# Side-chain swaps in a nanobody against a MerR-type protein

Our target is an HTH MerR-type domain-containing protein from Chloroflexota, possibly just one domain of it: MKIQDVAARTKLSIHTLRYYEGLGLIVPVARAGNGHRIYSEYDVERIVFVSRLRAMGMPITTIQRYMQLAQQGDATVTERLQILERHEVVVMQHLQEFQNHLALIRRKIAHYRELFHANLMAEDDVEEPTAPIGTVET

Our starting nanobody is: QVQLVESGGGLVQAGGSLRLSCAASGITVSDNPMAWYRQDPGKQRALVARIERDGSTEYDDSVKGRFTISRDNAKNTVHLQMNSLKPEDTAVYYCNAGEIRTFTQYWGQGTQVTVSS

Folding the sequences together gives this model.
């Protein structure tokens, strides 16, 4: 399949695919007799996986090493596992940071909801909300 | 352990036929892309034929209409039917599996095909 078909299947831009190719992350394994690259279903799934590793913050050189080890077969399973286990720690740390951010923003939301509710109750208690005559200060 | 074992290579006269077989163990041929590659002396391995999970096939232009890739899911085997053989088809032929779940490539040890004029 062509690079445009790969872009459609992976939901990545052609720009992103060219960037990954320039880094050596998406080199097709198959070549035609004339030496041209031929993308396969295997390559599409590999590109999707690379994109996910990038999104979770794995360094490019680590992704390159992982994919090179995978080409070598079962002899490298232990080293590939270690790469993923090390990065799991990083992802867990990012998850905790985002959980802390979520907790902070939820406390702020709750505070402003209480102020909004209190302002509505104050307006109901004051029967003359009238625009004060000529008294808007900025 | 994943193993791919090729058989069916040998010496044949030009215009003859051979059927290569690849018996797979530890990997399911219907769940993963399977392929035949060839290697000429001093060159990189080049794709000859591929069969995708959905059964769709792809061939190098030099073998279209002469070679047919197929699989037997019950025997977990992939075949390459090689018809109208030419001296240029002389090479070592390798069975390949690209395991999608692990992105691991597996290779057989290869089988020699020699076509005499």
């Amino acid at each position: 399949m062509k690079i445009q078909d790969v872009a459609a299947r992976t939901k990545l831009s052609i720009h992103t695919l060219r960037y990954y190719e320039g880094l050596g992350l998406i080199v097709p394994v198959a070549r035609a007799g004339n030496g041209h690259r031929i993308y396969s279903e295997y390559d599409v799934e590999r590109i999707v996986f690379v994109s996910r590793l990038r999104a979770m913050g794995m360094p490019i050189t680590t992704i390159q090493r992982y994919m090179q080890l995978a080409q070598q077969g079962d002899a490298t399973v232990t080293e590939r596992l270690q790469i993923l286990e090390r990065h799991e720690v990083v992802v867990m740390q990012h998850l905790q940071e985002f959980q802390n951010h979520l907790a902070l923003i939820r406390r702020k939301i709750a505070h402003y909801r209480e102020l909004f509710h209190a302002n509505l109750m104050a307006e109901d208690d004051v029967e003359e909300p009238t625009a004060p005559i000529g008294t808007v200060e900025t | 352990q994943v193993q791919l074992v090729e058989s069916g290579g040998g010496l044949v006269q030009a215009g003859g036929s051979l059927r290569l077989s690849c018996a797979a163990s530890g990997i399911t041929v219907s769940d993963n892309p399977m392929a035949w590659y060839r290697q000429d002396p001093g060159k990189q391995r080049a794709l000859v034929a591929r069969i995708e999970r959905d059964g769709s096939t792809e061939y190098d232009d030099s073998v279209k209409g002469r070679f047919t890739i197929s699989r037997d899911n019950a025997k977990n085997t992939v075949h390459l039917q090689m018809n109208s053989l030419k001296p240029e088809d002389t090479a070592v032929y390798y069975c390949n599996a690209g395991e999608i779940r692990t992105f691991t490539q597996y290779w057989g040890q290869g089988t020699q095909v020699t076509v005499s004029s």

Let's look at the site, numbering each chain sequentially rather than by an antibody scheme. A target helix presents E41, Y42, E45, R46 and F49, and the binder's CDR3 lies against it, with F103 touching the last four. CDR3 also reaches the target's G73, D74 and R80. CDR1 meets the target's Y42, CDR2 its S40 and E41, and the framework its loop from A30 to G33.

Every structure and outcome here comes from computational prediction, not measurement. We compare each mutant with the best design so far, the incumbent.

## E58R

We begin in CDR2, where E58 only grazes the target's I38. The E58R mutant is predicted to bind worse than the starting design. The model cannot place it reliably, so we have no contacts to explain why.

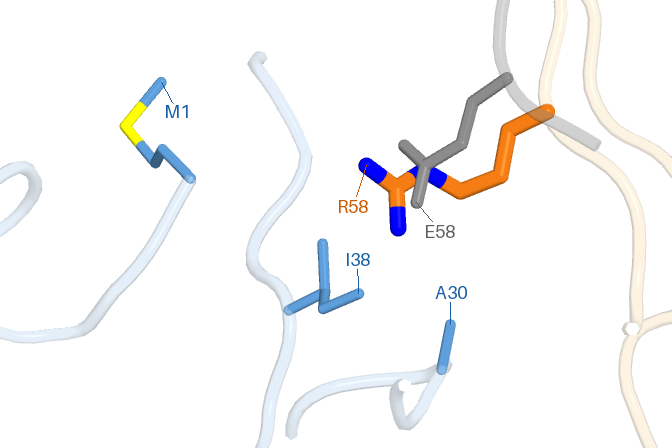
E58R near target residues M1, A30 and I38, with the old side chain in gray, the new one in orange and the target's residues in blue. The close-ups each come from a single predicted structure, whose polar contacts are dashed; the text follows the consensus of the predictions, so the two can differ.

## G98M

In CDR3, G98 has no side chain and hardly reaches the target's Y42. Our model suggests that G98M greatly enhances recognition, and it becomes the incumbent.

Methionine rests against Y42, plausibly giving the ring a nonpolar partner. The binder's P33, E52 and R53 also gain contacts around the target's S40 and E41, while T104 loses its hydrogen bond to the target's R80 and Y106 loosens against D74. The benefit may come partly from this resettling.

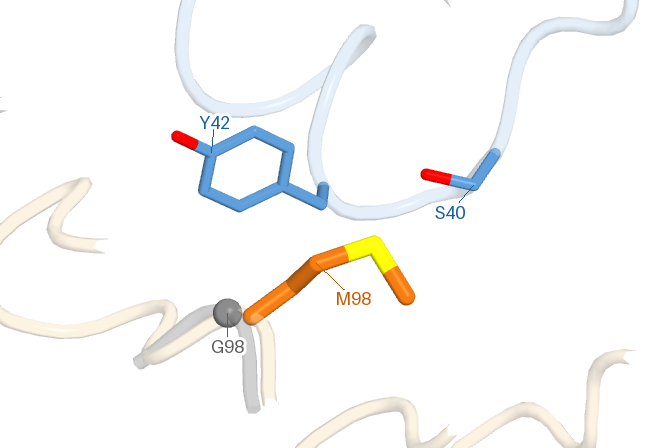
G98M beside target residues S40 and Y42.

## P33W

P33, in CDR1, now sits against the target's E41. According to the prediction, the P33W mutant binds far worse than the incumbent. No dependable pose emerges; perhaps tryptophan is too large for the space.

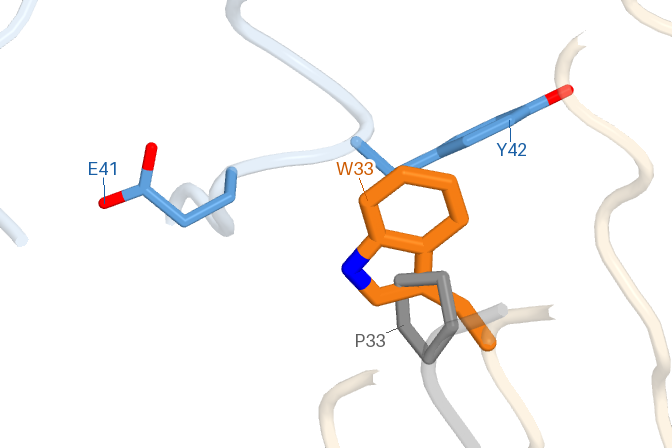
P33W beside target residues E41 and Y42.

## E58Y

Back to E58, which in the incumbent hydrogen-bonds to the backbone of the target's M1. The E58Y mutant is expected to bind better, and we carry it forward with M98.

Tyrosine gives up that bond and leans on the target's I38, while the binder's Q105 slips off Y42. An aromatic ring probably suits isoleucine's hydrocarbon surface better than a carboxylate does.

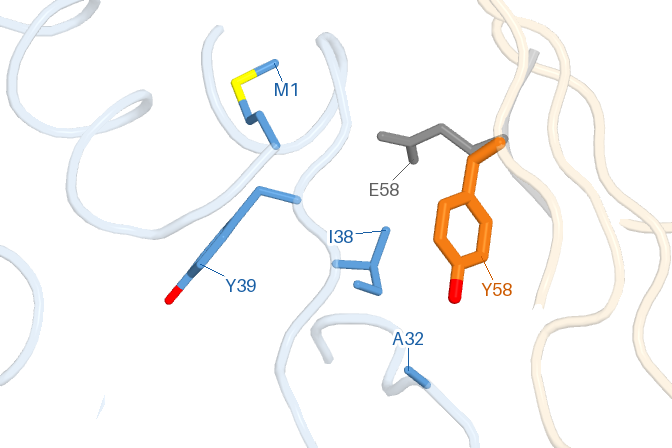
E58Y among target residues M1, A32, I38 and Y39.

## M98W and I100Y

Now two CDR3 swaps together. M98 touches the target's Y42, and I100 spans its E41, Y42 and E45. Our model suggests that the pair severely hinders recognition.

W98 reaches the target's P28, Y42 and R46, and Y100 hydrogen-bonds to the Y42 backbone but leaves E41. The binder's P33 and E52 lose contacts around S40 and E41. The larger rings may lever the binder off that patch, though we cannot blame either alone.

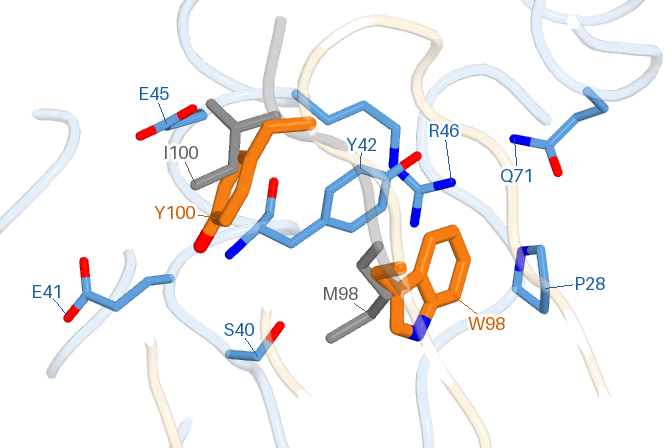
M98W and I100Y with target residues including P28, E41, Y42, E45 and R46.

## E52K

In CDR2, E52 lies against the target's S40 and E41 and hydrogen-bonds to the E41 backbone, despite the nearby like charge. According to the prediction, E52K binds far worse than the incumbent.

The model finds no convincing placement. Reversing the charge looks attractive on paper, but glutamate's fit and backbone hydrogen bond may matter more than the repulsion.

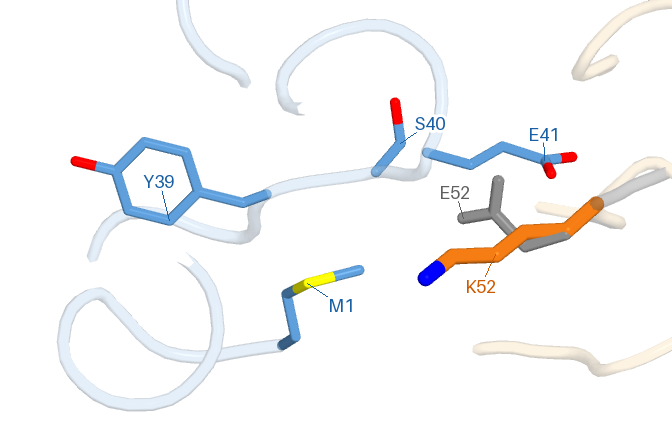
E52K, laid onto the earlier design's pose, near target residues Y39, S40 and E41.

## R50A

R50, also in CDR2, hydrogen-bonds to the backbone of the target's I38 and lies along S40. The R50A mutant is predicted to bind worse. Alanine keeps no lasting contact, presumably because it is too short and has no side-chain donor. The binder's Q105 returns to the target's Y42, but that does not make up the loss.

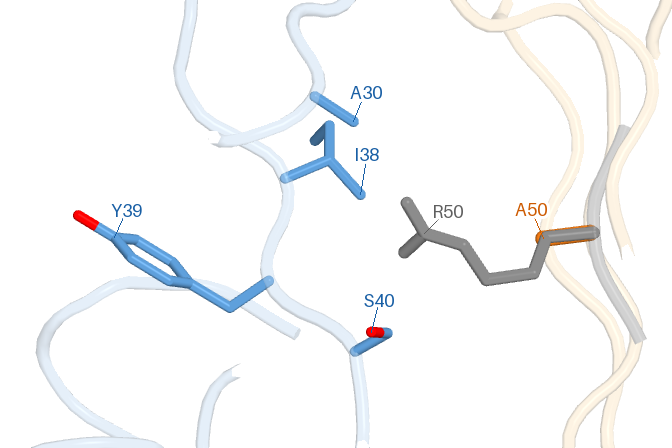
R50A near target residues I38, Y39 and S40.

## Y58R

Next is Y58, resting on the target's I38. Our model suggests that Y58R strongly hinders recognition. Arginine still touches I38, so the contacts alone don't explain the drop. With E58R in mind, we can infer that this spot prefers an uncharged ring to a flexible, charged chain.

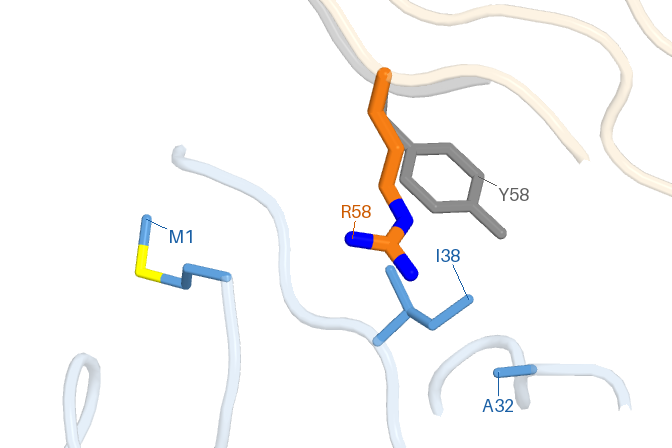
Y58R near target residues M1, A32 and I38.

## R53E

R53, in CDR2, forms salt bridges with the target's E41 and E45, plus a backbone hydrogen bond to E41. According to the prediction, R53E binds far worse than the incumbent. There is no trustworthy pose, but the chemistry is suggestive: we have traded two attractions for a likely repulsion.

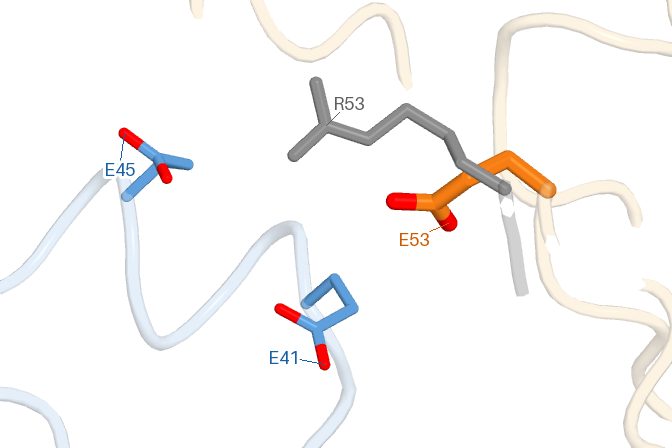
R53E facing target residues E41 and E45.

## P33W, with Y58 present

We revisit P33W on an incumbent that now carries Y58, with P33 still against the target's E41. This mutant is expected to bind far worse.

Here we can see a pose, and it has shifted. Tryptophan lies on the target's Y42 and E45, R50 loses its hold on I38 and S40, and E52 leaves S40. Accommodating the ring seems to pull CDR2 out of register.

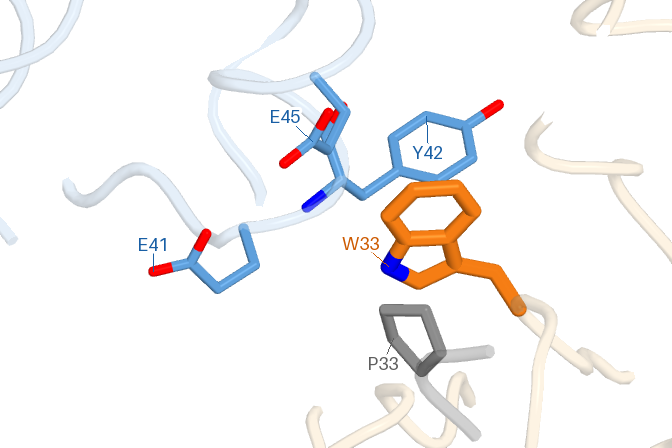
P33W among target residues E41, Y42 and E45.

## P33F and T104D

Here we pair a swap at P33, beside the target's E41, with one at T104 in CDR3, which touches G73 and hydrogen-bonds to the A70 backbone. Our model suggests that together they sharply impair recognition.

F33 covers the target's E41, Y42 and E45, and D104 forms a salt bridge with R80. But the pose shifts, and R50 and E52 lose the same contacts as with tryptophan. That resemblance points toward the ring at 33, without isolating it.

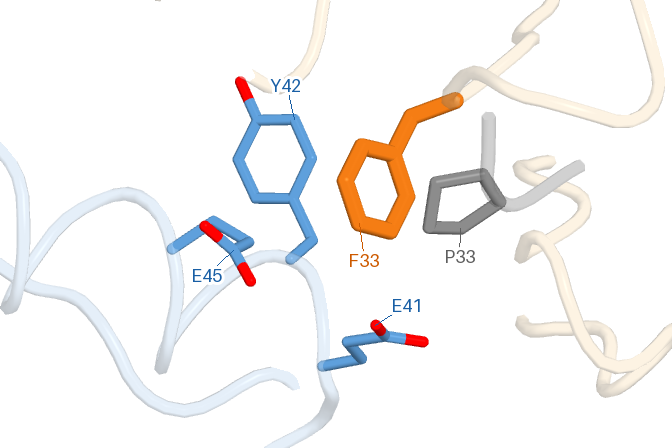
P33F beside target residues E41, Y42 and E45.

## E52Y and R53N

These CDR2 neighbors both hold the target's E41, with E52 also on S40 and R53 bridging to E45. According to the prediction, the E52Y and R53N mutant binds far worse than the incumbent. Its placement is uncertain. Asparagine cannot form salt bridges and tyrosine may crowd the site, but we cannot separate the two.

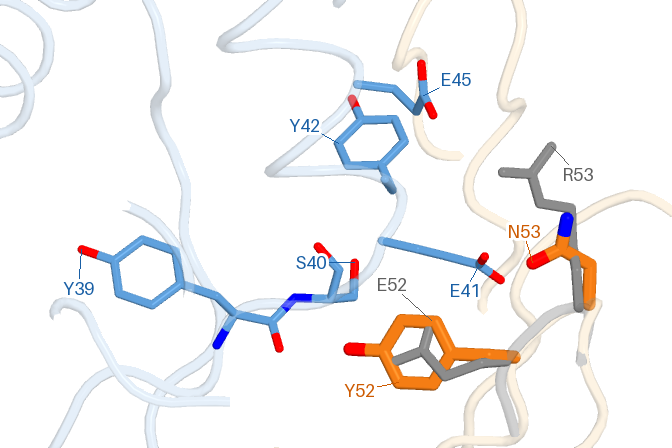
E52Y and R53N, laid onto the earlier design's pose, near target residues S40, E41, Y42 and E45.

## E52H and Q105D

E52 holds the target's S40 and E41, while Q105, in CDR3, just brushes P28 and Y42. The mutant with E52H and Q105D is predicted to bind far worse. Again we get no reliable pose. Losing E52 is the common thread with earlier mutants, although Q105D could contribute.

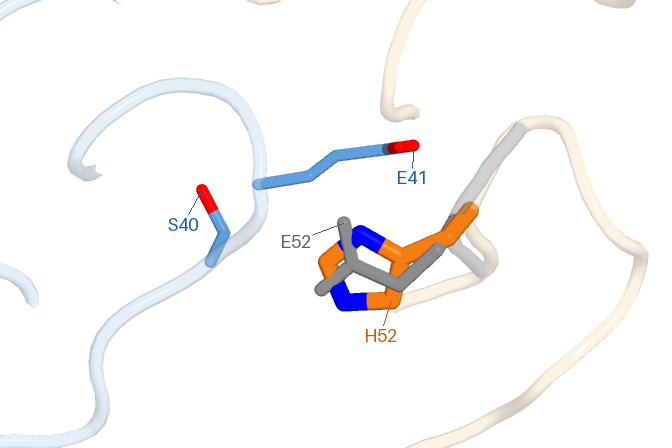
E52H, laid onto the earlier design's pose, near target residues S40 and E41.

## T104V and Q105P

In CDR3, T104 has its hydrogen bond to the target's A70 backbone and its contact with G73, and Q105 skims P28 and Y42. Our model suggests that T104V with Q105P enhances recognition, so both join M98 and Y58 in the incumbent.

Valine nestles against the target's A70 and G73, proline meets Q71, and the binder's F103 gains a backbone hydrogen bond to Q71. Valine may suit these small residues while proline steadies the loop, but the credit belongs to the pair.

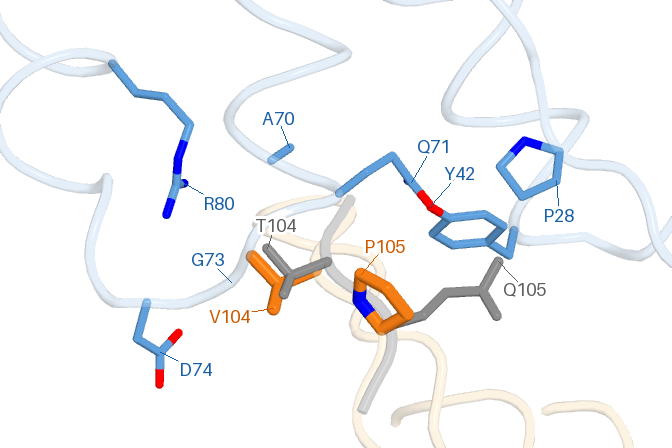
T104V and Q105P with target residues including A70, Q71 and G73.

## P33M and R50T

P33 now touches the target's E41 and Y42, and R50 lies along S40, hydrogen-bonding to the backbone at I38 and Y39. According to the prediction, P33M with R50T binds far worse than the incumbent. The model cannot settle on a pose. Either swap could be responsible, since methionine needs more room and threonine lacks arginine's reach.

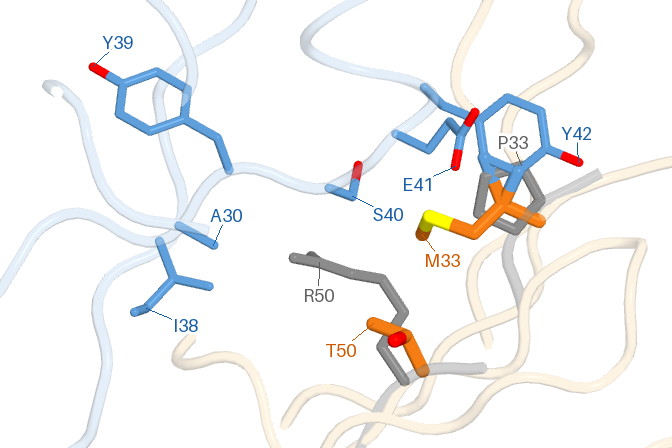
P33M and R50T near target residues I38, Y39, S40, E41 and Y42.

## M98G

Now we return M98, which rests on the target's Y42, to glycine. The M98G mutant is expected to bind about equally, and the incumbent keeps its methionine.

Glycine scarcely reaches Y42, the binder's I100 leaves the target's E41, and its D54 comes near that like charge. These changes don't explain the tie. Perhaps the swaps at 58, 104 and 105 now hold a pose that once needed methionine.

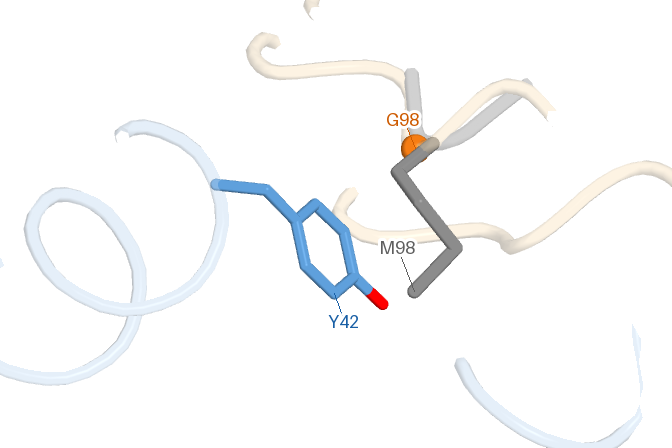
M98G beside target residue Y42.

## P33I

P33 sits against the target's E41 and Y42, and we swap it for isoleucine alone. Our model suggests that P33I greatly hinders recognition.

Isoleucine keeps Y42 but loses E41, and the binder's R53 and I100 lose contacts with E41 too. Even a modest enlargement seems disruptive, or else proline's constraint on the backbone is what counts.

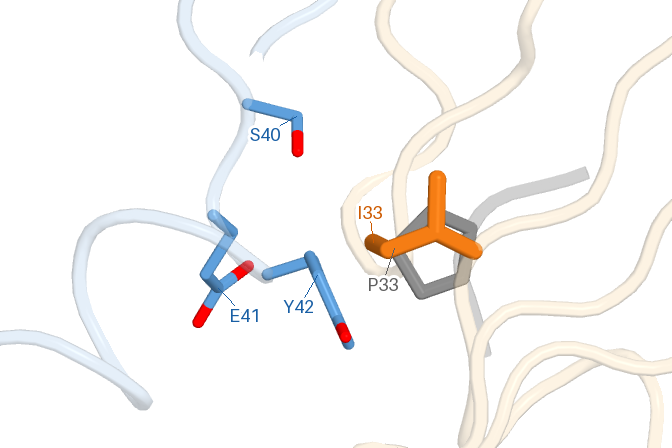
P33I near target residues S40, E41 and Y42.

## The resulting design and what the target wants

Our best design carries E58Y, G98M, T104V and Q105P. It has a confidently modelled interface and is predicted to bind far better than the start: QVQLVESGGGLVQAGGSLRLSCAASGITVSDNPMAWYRQDPGKQRALVARIERDGSTYYDDSVKGRFTISRDNAKNTVHLQMNSLKPEDTAVYYCNAMEIRTFVPYWGQGTQVTVSS

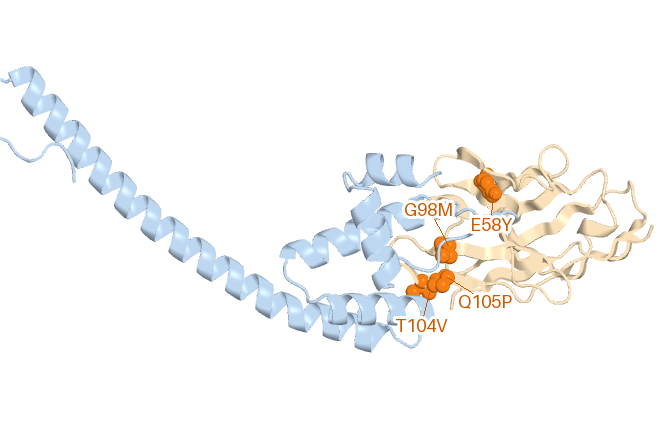
The final complex, with the target in pale blue, the binder in pale orange and side chains that differ from the start as orange spheres.

So what do the predictions favor? Around the target's I38 to E45, they favor keeping compact P33, the long donor R50 reaching the backbone, E52 with its backbone hydrogen bond, and positive R53 facing the two glutamates. They also favor an aromatic at binder position 58, over the target's I38.

In CDR3, I100 and F103 cover the helix around the target's Y42, although F103 is never varied here. Methionine at 98 helps greatly at first but appears dispensable later. The nonpolar pair V104 and P105 suits the target's A70, Q71 and G73.

The predictions argue against larger residues at 33, two big rings at 98 and 100 together, arginine at 58, shortening R50, and charge reversal at 52 or 53. Above all, they disfavor new contacts that come at the expense of the hold on the target's S40 and E41.